The target is a phosphoesterase from Desulfobacteraceae.

Target sequence: MERLLVFSDLHGYLSAWLTIKALAGRGDAVAIAGDLFDTRYGNYNDPDFAPDQIRSTIADLDFKLFCIYGNCDVEGFFKGFSHELSFKAFDKTIFMHHGHKDTLMIPQGTDIIIQGHTHLPQLEKTQNYIHLNPGSIAVPRNGMPTFAVIDSNSVSLMTLSGEKLASLNF

Starting nanobody, numbered sequentially along the chain: DVQLQASGGGSVQAGGSLRLSCVASQNFTIIFVQGWYRQVPGSQRERVALIARSETDYAGSVEGRFTISRDNAKNSIYLQMNNLKPEDSAVYYCRARARQAYWGQGTQVTVSS

Computed backbone of the complex, before any changes:
């Protein structure tokens, strides 16, 4: 794994999904911090809303996918995700949750917390953790589509045009 | 903001071909998605084809017959439509997504049996 690309809150938009597939290259993995599908509240009148097409492509991805449910996802639509996920990358312990639940139990030894839900990018360091929210490439609350990149050296917030908005070194 | 100009529509007999073009007022240097949608009067717009860099997606009804392509030097996307059927008759709209979605005014395709 050379890079982990971090996204969140696609809300069933196929154009956002196609963008992820176009950004992910050889040696990349992808993390999605919930609300991939949004079949609970999705805009079925938008011709770009196609959660069924997104679901149909998950089995044949060219990259490793780390994905959780968000509050707008329905488990019956797609089984196989969890509501929280802890995993290792770049000798870091990463804990991913969506951020919609009132109570959060952060596993001991976590280095990086990834969340979504707010549709706003965030990157900050506390005493114990790096907090990352990639924002949304589909429905950004601040009007700016964003994602994040984690590699062996840093965590960075990115625009879709490739501009680095923020970065924290390890 | 982005302005889109779609062209290349017309009338053709079933089995024929057409090529649609969509020219953008701004450079397509971003990784945002562009595509073609179509609408028959009284129906919602439906997806026909999407493109993001080398990634493409097609509606099942057109797969194998239609090809989307992109020319960054000309700020254009294209839709090659082969083996056209009467069911393909519609107004075809191009769309580009940057910070928001932008639509062209559309071009009419009419396929006679």

Every structure here is a computed model of target and binder, so every binding outcome is a prediction rather than a measurement.

What does V33A in the binder's CDR1 loop do? Predicted affinity rises, and the edit enters the working design. Alanine rests against the target's Ser15 just as valine did, while the binder's Phe32 gains contact with target Pro145 and its Arg95 switches salt-bridge partners from Asp48 to Asp46. A smaller side chain may let the binder settle more comfortably against the target's helix.

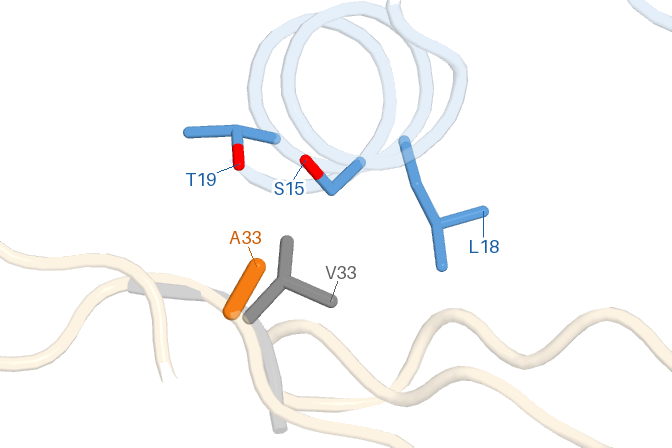
V33A beside target Ser15, Leu18 and Thr19, with the old side chain in gray, the new in orange and the target in blue. These views use one predicted model apiece and draw its polar contacts as dashes; only those that persist from model to model count as bonds in the text.

How do A52Y and R53V in CDR2 fare with R95I in CDR3? The variant is a far poorer predicted binder, with no reliable placement on the target. The original residues met the target's Leu18, Ala22 and Asp46, respectively. Crowding by tyrosine and loss of the Asp46 salt bridge are plausible causes, but this round cannot separate them.

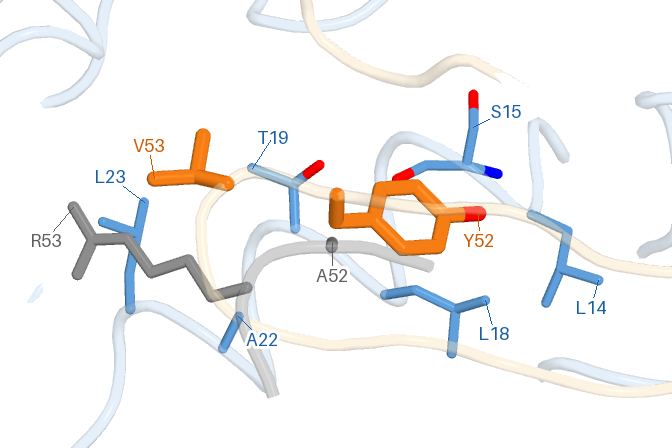
A52Y and R53V near target Leu18, Thr19 and Ala22.

What about R53P in CDR2 with R97Y in CDR3? Predicted affinity falls sharply. Binder Arg97 had formed a salt bridge with the target's Asp48 and hydrogen bonds with Ser15 and the Ala138 backbone; tyrosine trades these for contact with Pro145. Proline, meanwhile, only grazes target Ala22. Either loss could matter.

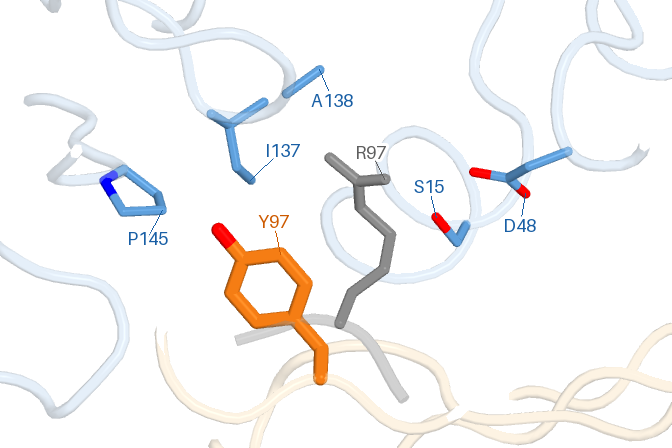
R97Y among target Ser15, Asp48, Ala138 and Pro145.

What happens when A52K is paired with R95S? This is expected to be a much weaker binder, and its position on the target is uncertain. Lysine puts a long, charged chain where alanine met the target's hydrophobic Leu18, and serine cannot form a salt bridge with Asp46. Both are likely liabilities.

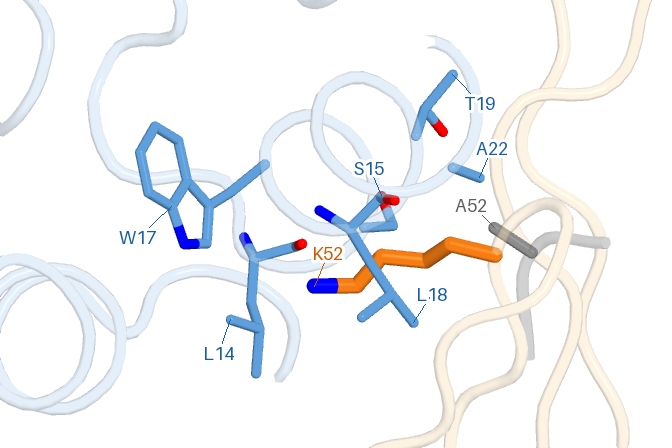
A52K, overlaid on the earlier design's pose, near target Leu18 and Ala22.

Where do L50I in CDR2 and R99N in CDR3 lead? To a better predicted binder, so both join the working design. Leucine touched the target's Leu14, whereas isoleucine also reaches Ser15 and Leu18, perhaps fitting this largely hydrophobic patch more closely. Asparagine gives up arginine's hydrogen bond to the target's Gly143 backbone. Elsewhere, binder Glu55 gains a salt bridge to Lys21, and binder Arg53 reaches Leu23 and the Leu160 backbone. Neither edit can claim the gain alone.

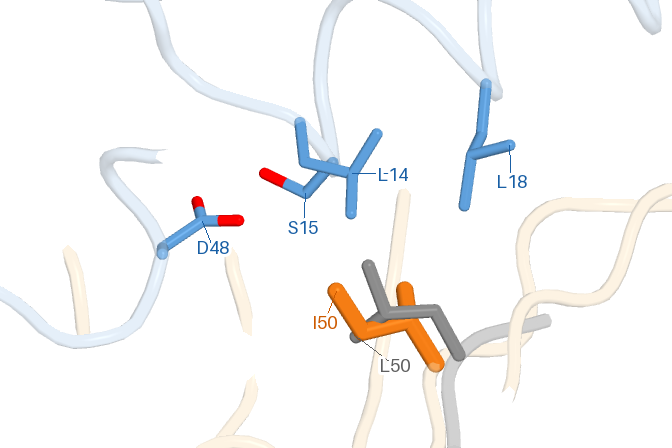
L50I beside target Leu14, Ser15 and Leu18.

How does the binder respond to R53Y, R97L and A98R together? Its predicted affinity drops steeply. Tyrosine preserves the contacts at position 53, and position 98 in CDR3 hardly reaches the target before or after. Leucine, however, loses arginine's links to the target's Asp48 and Ala138, making R97L the likeliest cause, though it is not isolated.

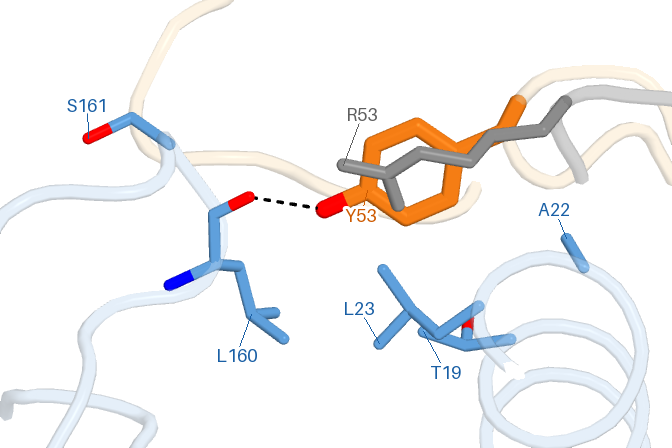
R53Y near target Thr19, Ala22, Leu23 and Leu160.

And A52L with R95I? The result is a much poorer predicted binder that finds no dependable docking position. Leucine might seem a natural partner for the target's Leu18, but it needs more room than alanine, and isoleucine removes the charge that paired with Asp46. Bulk and lost charge remain entangled as explanations.

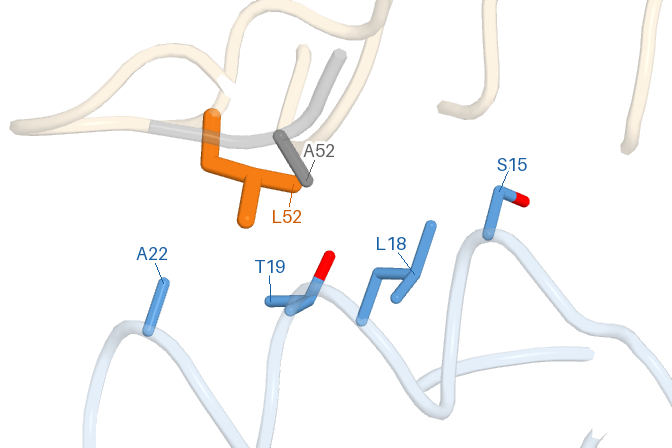
A52L beside target Ser15, Leu18, Thr19 and Ala22.

What does F32R in CDR1 do on its own? Predicted affinity falls a long way. Phenylalanine lay against the target's Thr19 and Leu160. Arginine keeps Leu160 and adds a hydrogen bond to the Ile137 backbone, but lets go of Thr19, while the binder's Ile30 and Ile50 lose touch with Ser161 and Ser15, respectively. In this setting, the new bond apparently cannot repay the lost packing.

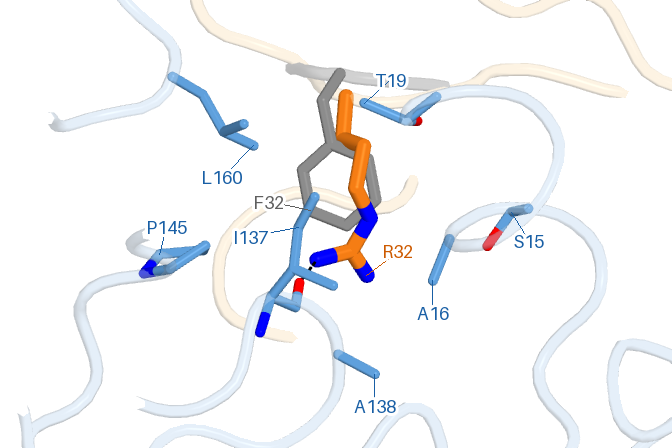
F32R among target Thr19, Ile137 and Leu160.

How does A33Y, in the same loop, turn out? A far weaker binder is expected. Tyrosine still meets the target's Ser15, but the salt bridges from binder Glu55 and Arg97 disappear. Alanine is favored over both valine and tyrosine here, which suggests a tight space where bulk disturbs contacts farther away.

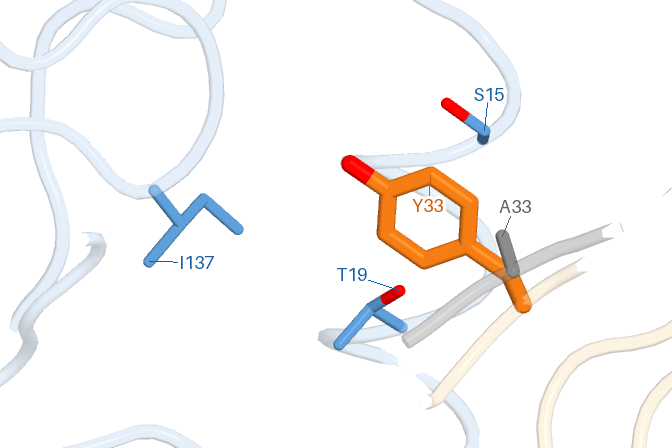
A33Y beside target Ser15, Thr19 and Ile137.

What is the effect of R53V alone? Predicted affinity falls. Valine maintains contact with the target's Ala22 but loses Leu23 and the hydrogen bond to the Leu160 backbone. Arginine's length seems useful for spanning from the target's helix to the neighboring loop.

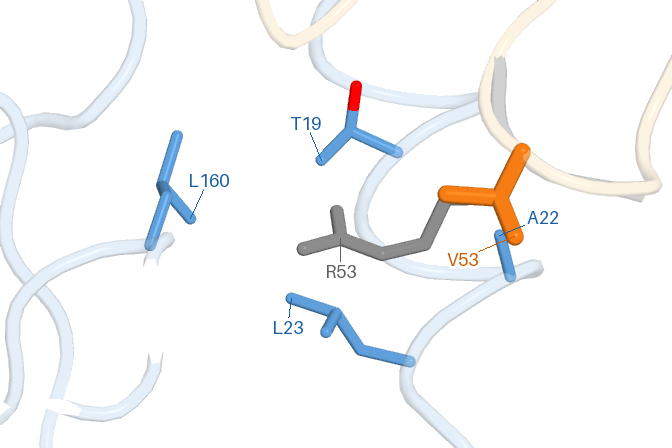
R53V near target Ala22, Leu23 and Leu160.

What comes of A52F and S54A in CDR2, combined with R97M? They make a far poorer predicted binder. Phenylalanine meets the target's Thr19 and Ala22 instead of Leu18, and methionine cannot reproduce arginine's polar links to Asp48 and Ala138. Binder Ser54 had little contact to lose, so the other two edits are the more probable causes.

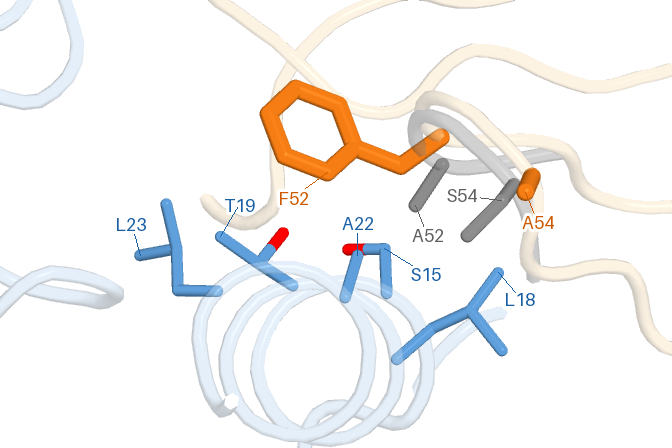
A52F and S54A near target Leu18, Thr19 and Ala22.

How do F32I and N99D perform as a pair? Predicted affinity is much lower. Isoleucine stays engaged, touching the target's Ser15, Pro145 and Leu160, and position 99 remains at the fringe. The binder loses its contact with target Ser161 and its salt bridge to Lys21, but the contacts at the edited sites do not readily explain so large a drop.

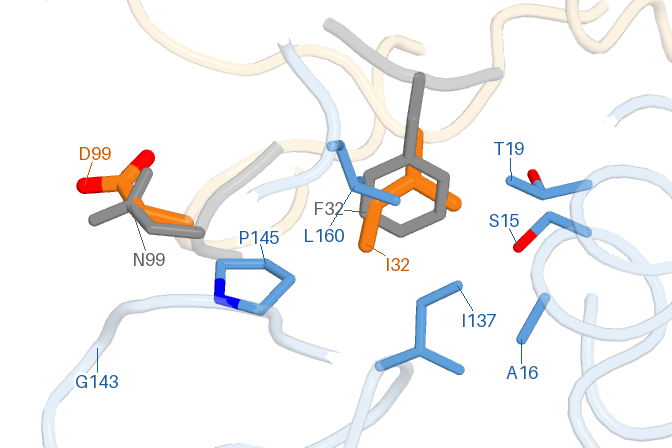
F32I and N99D with target Ser15, Gly143, Pro145 and Leu160.

What follows from E55A in CDR2? The variant is expected to be a weaker binder. Glutamate lay along the target's Leu18, Lys21 and Ala22 and paired its negative charge with the lysine. Alanine retains only Leu18, so both reach and charge probably contribute here.

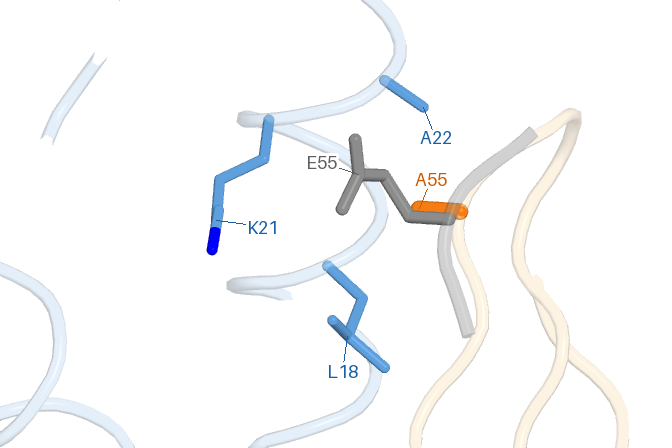
E55A beside target Leu18, Lys21 and Ala22.

What if F32R comes with I50L and R97F? Predicted affinity rises, and all three pass into the working design, returning position 50 to leucine. Binder Arg32 now hydrogen-bonds to the target's Ser15 and the backbones of Ser15 and Ile137. It also lies against Ala16, Thr19 and Leu160, with its own backbone bonding to Thr19. Binder Phe97 replaces arginine's polar links with packing against Ser15 and Asp48, while binder Leu50 gives up Leu18.

Since F32R alone was strongly unfavorable, context matters. Perhaps removing the arginine at 97 frees room, or relieves charge repulsion, for an arginine at 32 to approach the same target loop, although I50L may also contribute.

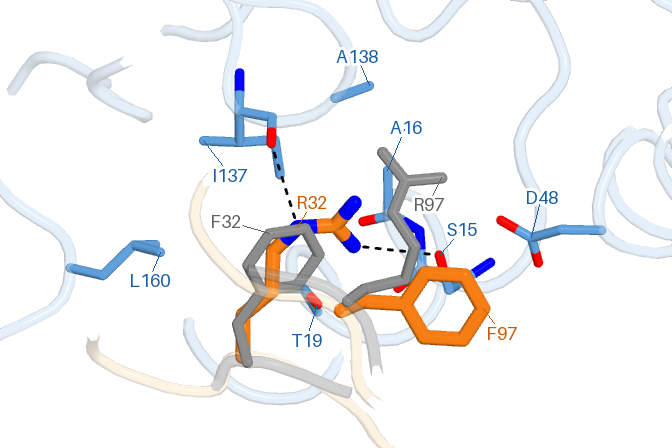
F32R and R97F among target Ser15, Thr19, Asp48 and Ile137.

What do I51L in CDR2 and R95T bring? A large fall in predicted affinity. Position 51 had scarcely any target contact, whereas threonine at 95 forfeits the salt bridge to the target's Asp46. Binder Arg32 also rearranges, leaving the Ser15 and Ile137 backbones for Asp48 and Ala138. The lost bridge is the obvious suspect, though I51L could act indirectly.

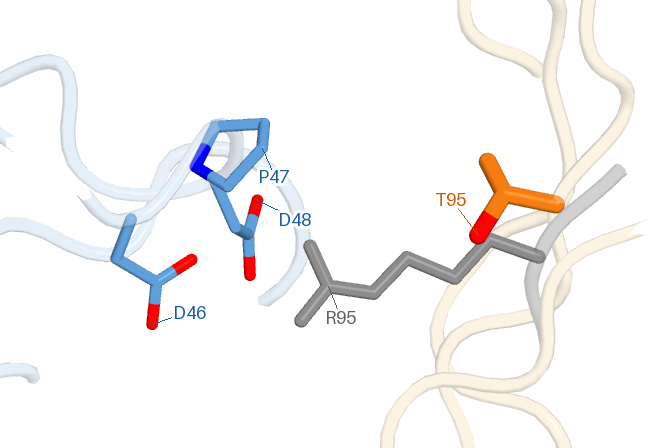
R95T beside target Asp46, Pro47 and Asp48.

How does CDR2 take L50F, I51V and D57I at once? The variant is a much poorer predicted binder, and no trustworthy bound arrangement emerges. The binder's Leu50 and Asp57 had sat against the target's Leu14, Ser15 and Leu18. Larger hydrophobic groups may fit that surface badly, but there are no reliable new contacts to confirm it.

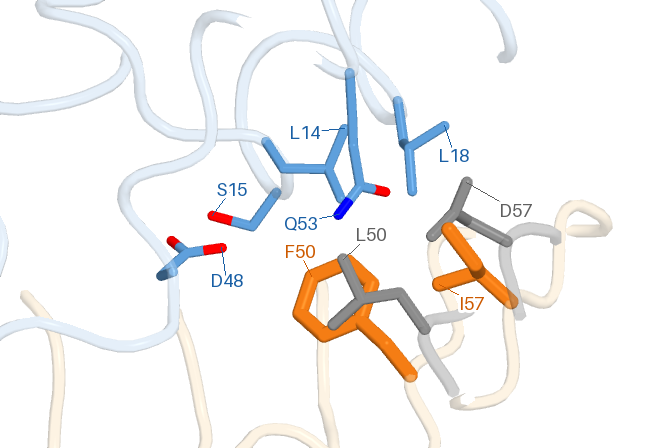
L50F and D57I near target Leu14, Ser15, Leu18 and Gln53.

What does F97L do by itself? Predicted affinity falls heavily. Leucine only brushes the target's Ser15 and Asp48, where phenylalanine made steady contact, and binder Arg32 loses its bond to the Ser15 backbone. The broad, flat ring probably fills this space better and may help hold Arg32 in place.

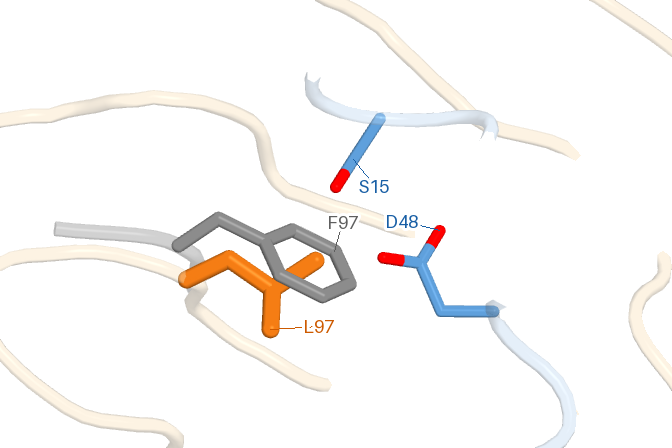
F97L beside target Ser15 and Asp48.

The best design overall is therefore the working design carrying F32R, V33A, R97F and R99N. It is expected to be a far stronger binder than the starting nanobody, and its interface is modeled with confidence.

Final sequence: DVQLQASGGGSVQAGGSLRLSCVASQNFTIIRAQGWYRQVPGSQRERVALIARSETDYAGSVEGRFTISRDNAKNSIYLQMNNLKPEDSAVYYCRAFANQAYWGQGTQVTVSS

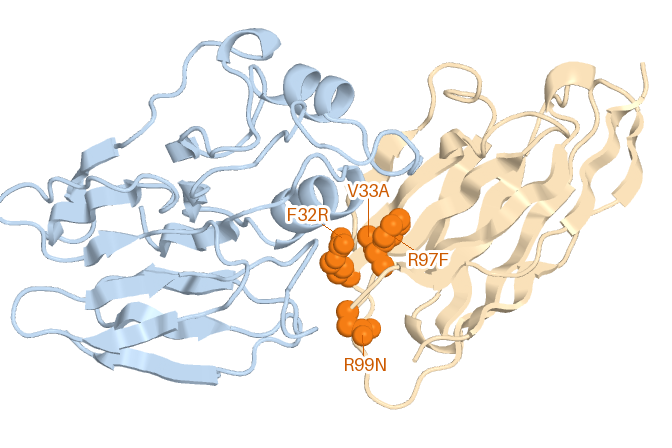
The whole final complex, with the target in pale blue, the binder in pale orange and the side chains changed by F32R, V33A, R97F and R99N as orange spheres.

Along the target's helix from Leu14 to Ala22, the predictions favor a binder with a small Ala33, an aliphatic leucine or isoleucine at 50, and long side chains at Arg53 and Glu55, the latter beside target Lys21. At the target's acidic loop, they favor binder Arg95 opposite Asp46, while the untested framework residues Tyr37 and Trp103 rest on Pro47. The binder's Arg32 and Phe97 are favored together, in the company of Leu50: arginine supplies hydrogen bonds to target Ser15 and Ile137, and the ring covers Ser15 and Asp48.

The predictions argue against bulk at binder position 33, shortening 53 or 55, leucine at 97, and introducing Arg32 alone. Enlarging Ala52 and replacing Arg95 also look best avoided, though those edits were only ever tried alongside others.